The starting design was an 82-residue minibinder modelled against a DinB-like domain-containing protein from unclassified Chloroflexota. All structures and outcomes here were computed; none came from an experiment.

Target sequence: MPHPSETQDQILTRYAAGPDRVTSAINGLDDTQLDLTLSADSWSIRQLIHHIADGDYLWKEFLLRAAGEPEREFSLEWYWCLPQDEWVKRWSYAEREVSHSLALLIANRQHTLALLRQVPWLWERCLLIPTRQGGQERVTVGEVVEMQARHVEGHVEDIQKIRQAHRI

Starting design: FALYVAEFAFEVMEEVGSDEDRAVEAARKELKRKFGPFTRFTPELLRRVYRQYRRLAASGDTLARNLDPEVLRELGLAADRF

The predicted pose of the binder on its target:
Amino acid sequence: MPHPSETQDQILTRYAAGPDRVTSAINGLDDTQLDLTLSADSWSIRQLIHHIADGDYLWKEFLLRAAGEPEREFSLEWYWCLPQDEWVKRWSYAEREVSHSLALLIANRQHTLALLRQVPWLWERCLLIPTRQGGQERVTVGEVVEMQARHVEGHVEDIQKIRQAHRI
Amino acid sequence: FALYVAEFAFEVMEEVGSDEDRAVEAARKELKRKFGPFTRFTPELLRRVYRQYRRLAASGDTLARNLDPEVLRELGLAADRF
């Protein structure tokens, strides 16, 4: 179903604000504080930052492929074939400093915003994403951008909850 | 995006079978493991999914796209699909 209550400009405003919201959410934390969690079986602030950046980066391919040739198949099944906890472990999110992931997020969002401003027809282009039951889901670039804006917003809230729980 | 989540939930529920409480609990655990610890799958949402799955299964057609659009939307919002 289309999203009739939110315009392209509203979605882009949310999308553009994401990186600053992430950096503001960790402002004042030292490196050891990034390893705090809500519980032993949850992700830390550090792991969330890497997760945010990598997700934003991986979905960028969708935009570039749609710009090149729409209506083709796009799949992240290689990623979704494993639980996200496995990728968190395999990509060493608990061990790496966050500076390069933050830089990636900032650069990727700025690049995407410039692309969408210069190529206005891209917003409505679709790719076909395979489903588990053998079908395909038609997804627009605009839907991916909104999903990524919402993803950062949600995880900023998760970071804030971790800080609140530890009174920092 | 919701369709993938719903299809995975159906797969877990099918494996458990006719015990609603077990199927809902299994789906909640597997969805959290799959989509991360910050997902927002409530038992109430998953009971609605399960009951629709059973109705569809009774009619011989367990396609997740036949879920109530509202339930599909809620599933997509509950998942962490980065």
């Amino acid at each position: 179903m289309p999203h009739p209550s939110e315009t392209q400009d509203q979605i882009l405003t949310r999308y553009a604000a994401g990186p600053d919201r992430v950096t503001s959410a960790i402002n004042g934390l030292d490196d050891t504080q990034l390893d705090l969690t809500l519980s032993a079986d949850s992700w830390s602030i550090r792991q969330l930052i890497h997760h945010i950046a990598d997700g934003d980066y991986l979905w960028k391919e969708f935009l570039l492929r749609a710009a090149g040739e729409p209506e083709r198949e796009f799949s992240l099944e290689w990623y979704w074939c494993l639980p996200q906890d496995e990728w968190v472990k395999r990509w060493s999110y608990a061990e790496r400093e966050v500076s390069h992931s933050l830089a990636l997020l900032i650069a990727n969002r700025q690049h995407t915003l410039a692309l969408l401003r210069q190529v206005p027809w891209l917003w409505e282009r679709c790719l076909l994403i395979p489903t588990r039951q053998g079908g395909q889901e038609r997804v627009t670039v605009g839907e991916v951008v909104e999903m990524q804006a919402r993803h950062v917003e949600g995880h900023v809230e998760d970071i804030q909850k971790i800080r609140q729980a530890h009174r920092i | 995006f919701a369709l993938y989540v719903a299809e995975f939930a159906f797969e877990v529920m099918e494996e458990v079978g006719s015990d609603e409480d077990r199927a809902v609990e299994a789906a909640r655990k597997e969805l959290k493991r799959k989509f991360g610890p910050f997902t927002r799958f409530t038992p109430e949402l998953l009971r609605r999914v399960y009951r629709q799955y059973r109705r569809l299964a009774a009619s011989g057609d367990t396609l997740a796209r036949n879920l109530d659009p509202e339930v599909l939307r809620e599933l997509g919002l509950a998942a962490d699909r980065f």

The binder's first helix lay along target Thr131, Arg132 and Gln133. Its second helix met target Trp80, and the following loop reached target Trp43 and Asp158. In the binder's tail, Asp80 hydrogen-bonded to target His51, His151 and His155, while Phe82 rested against target Gly55, Leu58 and Tyr79.

## Variant 1

The binder took histidine in place of Leu3, asparagine in place of Ala64 and leucine in place of Phe82, and was predicted to bind far worse. In helix 1, His3 traded packing on target Thr131 for a hydrogen bond to target Glu137. The binder's loop at 62 and 64 lost its backbone hydrogen bonds to target Gln133, and the smaller Leu82 no longer reached target His51 or His151.

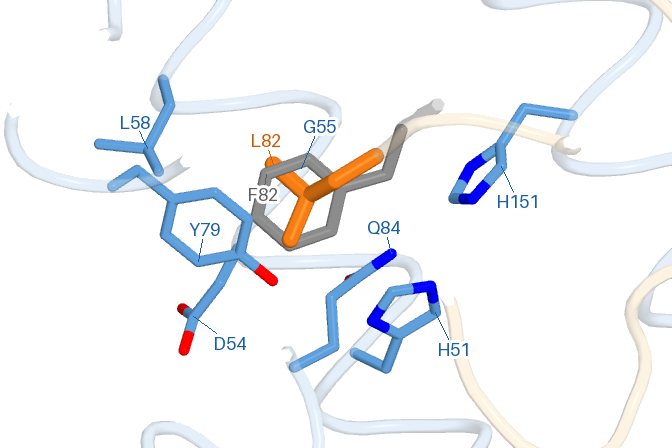
Leucine (new, orange) in place of Phe82 (old, gray), with target residues in blue, including His51, Leu58 and Tyr79. Here and below, any dashes link polar atoms that lie close in one sampled model; the description keeps to bonds found in a majority of the models.

## Variant 2

Histidine in place of Phe38 and glutamine in place of Arg81, both in loops, gave a predicted loss. His38 kept the packing on target Trp43, Leu48 and Asp158 but not His155. Position 81 left target Trp80, its backbone bonding to target Trp59 instead. Reduced packing may explain the result.

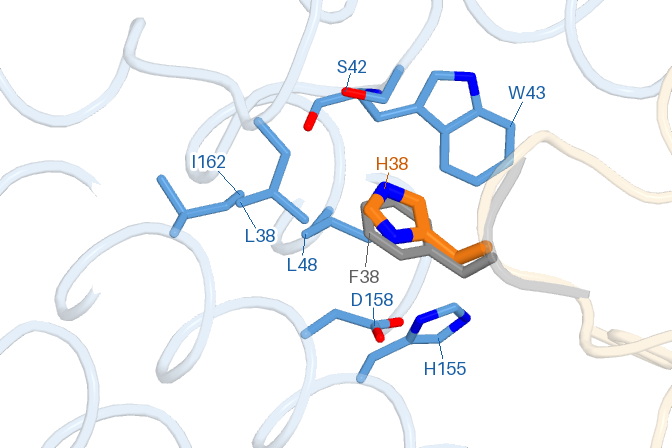
Histidine in place of Phe38, near target Trp43, Leu48, His155 and Asp158.

## Variant 3

With methionine in place of Phe1, tryptophan in place of Lys34 and leucine in place of Phe82, the binder was predicted to bind better and became the incumbent. In helix 2, Lys34 had sat near the like charge of target Arg132; Trp34 instead packed on target Cys81, Leu82 and Pro83, plausibly replacing repulsion with buried surface. Met1 settled on target Trp80, while binder Leu82 made only backbone hydrogen bonds. No edit could be credited alone.

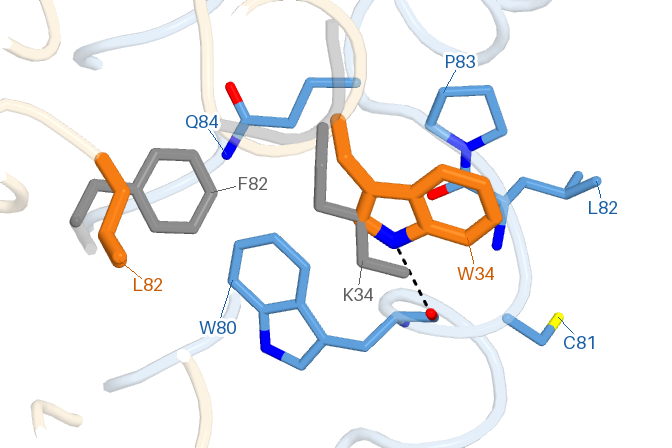
Leucine in place of Phe82 and tryptophan in place of Lys34, with the old binder overlaid on the new pose, beside target Trp80 to Gln84.

## Variant 4

Aspartate in place of Glu7, tryptophan in place of Phe8 and glutamine in place of Arg65 brought a large predicted loss. In helix 1, the shorter Asp7 lost hydrogen bonds to target Thr131 and the Gln133 backbone, suggesting that reach mattered. Trp8 still packed on target Arg132. Loop position 65 had hardly been in contact, but the neighbouring backbone let go of target Gln133.

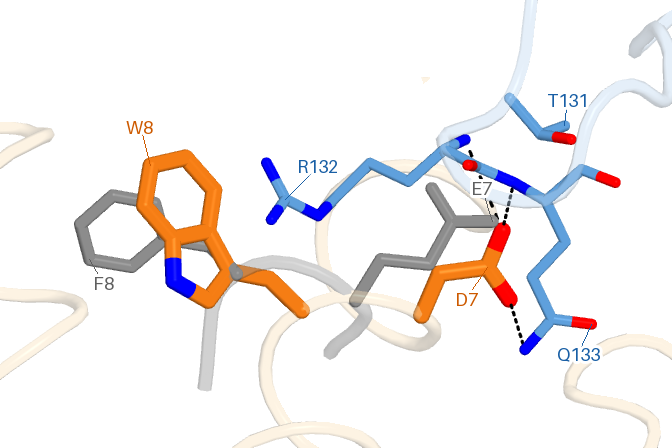
Aspartate in place of Glu7 and tryptophan in place of Phe8, by target Thr131, Arg132 and Gln133.

## Variant 5

This variant carried arginine in place of Tyr4, glutamine in place of Phe8 and phenylalanine in place of Leu82, and was predicted to bind worse. Helix 1 gave up its aromatic packing on target Arg132. Arg4 formed a salt bridge with target Glu77 but brought positive charge near target Arg132, to which Gln8 hydrogen-bonded. Phe82 lay on target Trp80 and Gln84, away from its original site.

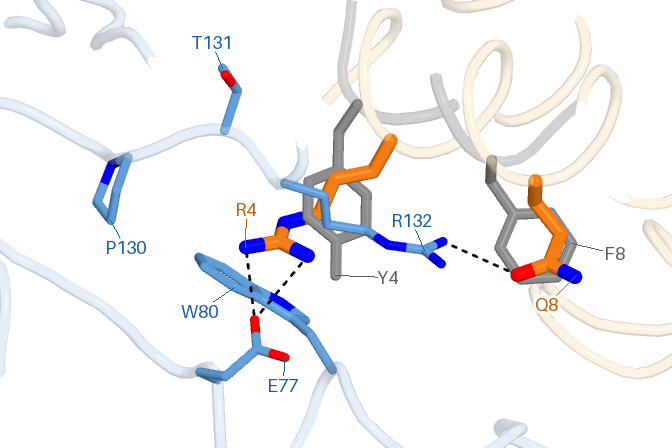
Arginine in place of Tyr4 and glutamine in place of Phe8, near target Glu77, Trp80 and Arg132.

## Variant 6

Histidine in place of Phe38 and glutamine in place of Arg81, now made on variant 3, gave a predicted gain and a new incumbent. His38 hydrogen-bonded to the target's Trp43 backbone, which a phenyl ring cannot do. Position 81 surrendered salt bridges to target Glu157 and Asp158 but escaped the like charge of target Lys161. The pose shifted, and Met1 moved onto target Val139 and Met147. Since this pair had lost in variant 2, its value apparently depended on the surrounding sequence.

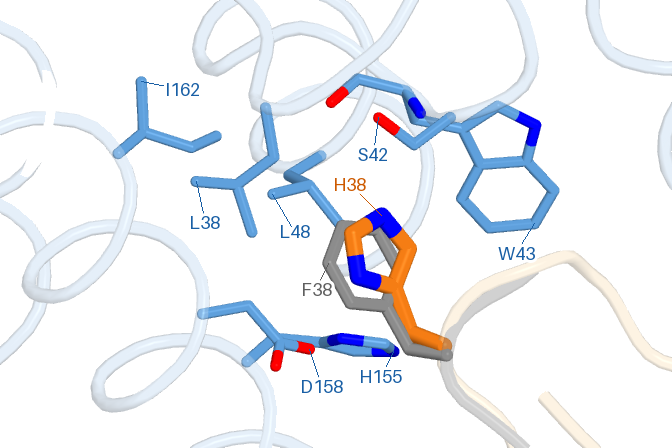
Histidine in place of Phe38, beside target Ser42, Trp43, Leu48 and Asp158.

## Variant 7

Aspartate in place of Glu11, isoleucine in place of His38 and glutamate in place of Gln81 left the binder predicted to bind far worse. In helix 1, Asp11 preserved the salt bridge to target Arg132. Ile38, lacking a polar ring, left target Trp43 and Leu48 for the helix around His155. Glu81 lost the backbone bond to target Trp59.

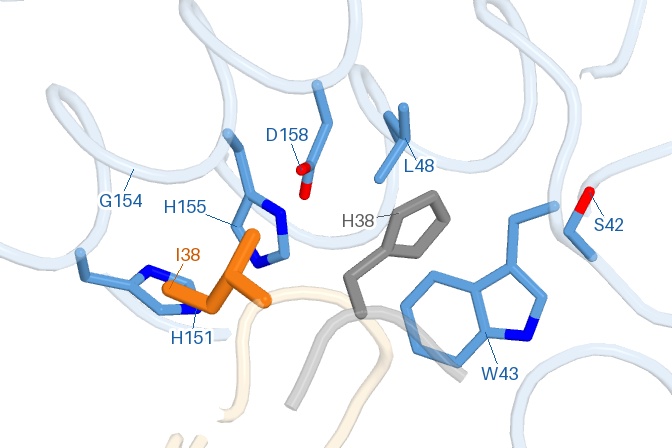
Isoleucine in place of His38, among target Trp43, Leu48, His151 and His155.

## Variant 8

Tyrosine in place of Met1, isoleucine in place of Phe35 and serine in place of Asp80 produced a large predicted loss. Tyr1 kept target Met147 but lost Val139, and Ile35, in helix 2, no longer packed on target Trp80. Ser80 merely grazed the target histidines, probably being too short to stand in for the carboxylate.

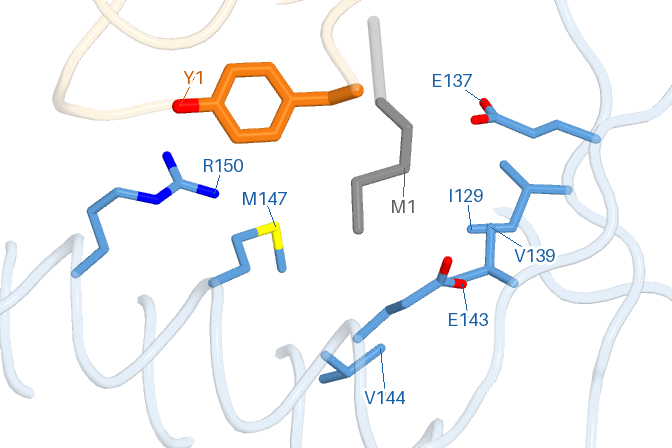
Tyrosine in place of Met1, near target Ile129, Val139 and Met147.

## Variant 9

Methionine in place of Phe8 and tyrosine in place of Arg33 left predicted binding essentially unchanged, so variant 6 remained the incumbent. Met8 preserved the packing on target Arg132. In helix 2, Tyr33 rested on target Pro83, which the arginine had only brushed.

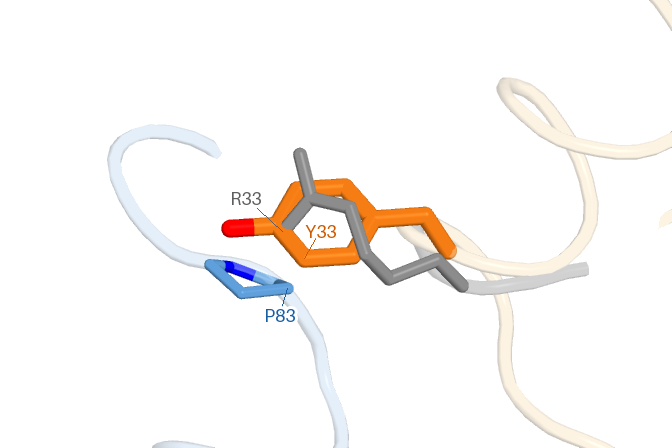
Tyrosine in place of Arg33, next to target Pro83.

## Variant 10

Given tyrosine in place of Arg33, serine in place of Thr39 and glutamate in place of Leu77, the binder was predicted to bind better, and these edits were carried forward. Tyr33 again met target Pro83, while loop position 39 stayed out of contact. In helix 4, binder Glu77 packed on target Arg150 as the leucine had. Opposite charges may have helped, although no salt bridge appeared and the contacts did not single out a cause.

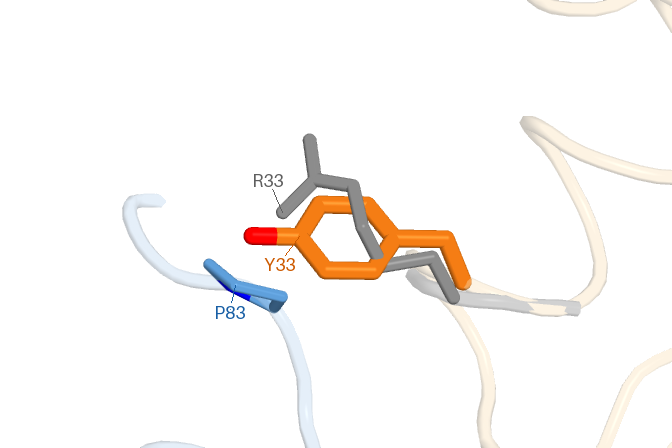
Tyrosine in place of Arg33, with target Pro83.

## Variant 11

Isoleucine in place of Glu7, leucine in place of Phe35 and methionine in place of Glu77 gave a large predicted loss. The binder could not be placed reliably, so its new contacts were unknown. An isoleucine side chain, however, cannot supply Glu7's hydrogen bonds to target Thr131, Arg132 and Gln133.

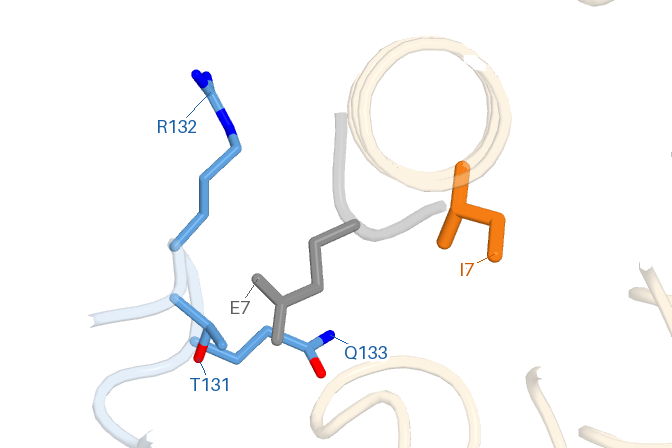
Isoleucine in place of Glu7, overlaid on the earlier design's pose, by target Thr131, Arg132 and Gln133.

## Variant 12

With aspartate in place of Phe8 and valine in place of Pro37, the binder was predicted to bind far worse. Asp8 added a salt bridge to target Arg132, and loop residue Val37 still touched target Ser42 and Trp43. The damage may have been indirect: binder Tyr4 lost its hydrogen bond to target Arg132, and binder Trp34 and Phe35 came off target Trp80.

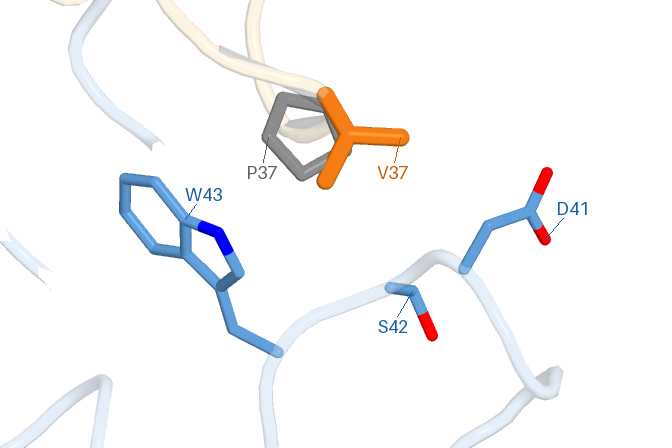
Valine in place of Pro37, near target Asp41, Ser42 and Trp43.

## Variant 13

Leucine in place of Phe35 and tyrosine in place of Arg40 led to a large predicted loss. Leu35 kept its backbone bond to target Gln84 but lost the packing on target Trp80. Loop residue Arg40 had paired with target Asp158 and bonded to the target's Gly154 backbone; the uncharged tyrosine found no lasting partner.

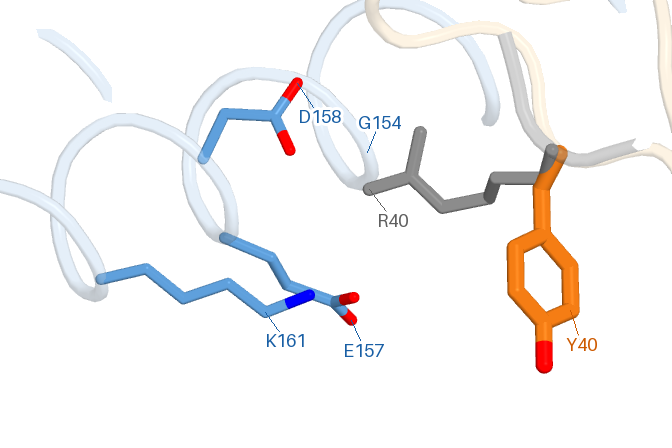
Tyrosine in place of Arg40, near target Gly154, Asp158 and Lys161.

## Variant 14

Aspartate in place of Glu7, glutamate in place of Phe8 and arginine in place of Asp80 made a variant predicted to bind far worse. Asp7 again fell short of target Thr131, while Glu8 gained a salt bridge to target Arg132. Arg80 lost the bonds to the target histidines, which likely preferred a hydrogen-bond acceptor.

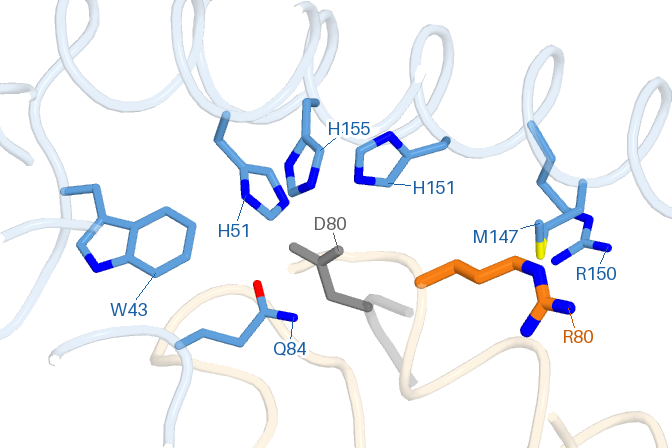
Arginine in place of Asp80, near target His51, His151 and His155.

## Variant 15

Leucine in place of His38, valine in place of Ala64 and serine in place of Asp80 resulted in a large predicted loss. Leu38 retained some packing but could not hydrogen-bond to target Trp43 or Asp158. Val64 lost the backbone bond to target Gln133, and Ser80 turned from the target's histidines to its Arg150.

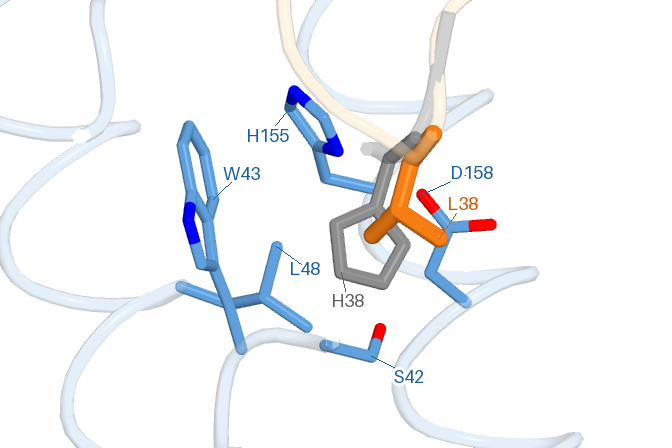
Leucine in place of His38, beside target Trp43, Leu48 and Asp158.

## The final design

Variant 10 was the best overall, a large predicted gain over the start. Its confidently modelled interface included the edits from variants 3, 6 and 10.

Final design: MALYVAEFAFEVMEEVGSDEDRAVEAARKELKYWFGPHSRFTPELLRRVYRQYRRLAASGDTLARNLDPEVLRELGEAADQL

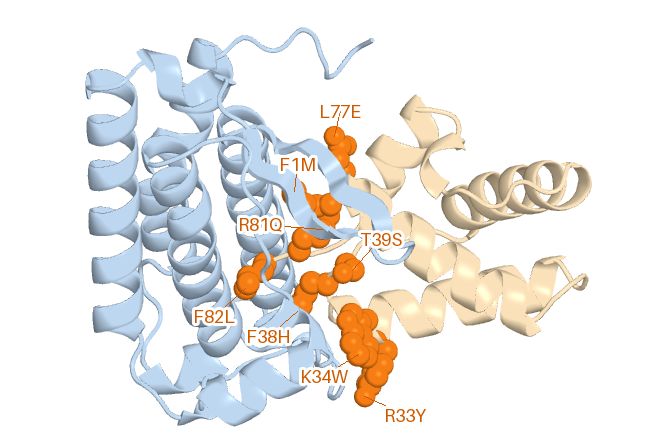
The final complex, target pale blue and binder pale orange, with side chains that differ from the start as orange spheres.

Because edits came in groups, the preferences at single positions remained inferences. The predictions favored a long acid at binder position 7 for target Thr131 to Gln133, with Tyr4, an uncharged packing residue at 8 and an acid at 11 around target Arg132. They favored aromatics at binder positions 34 and 35 over target Trp80 to Pro83, and aspartate at 80 for the target's histidines. Binder His38 and Arg40 supplied polar partners for target Trp43 and Asp158, while binder Met1 and Leu82 covered nonpolar surface around target Trp59.

The predictions disfavored variants that shortened binder Glu7, replaced Asp80, enlarged Ala64 or put aliphatic side chains at 35 or 38. Extra salt bridges from helix 1 did not rescue variants that gave up existing packing or hydrogen bonds.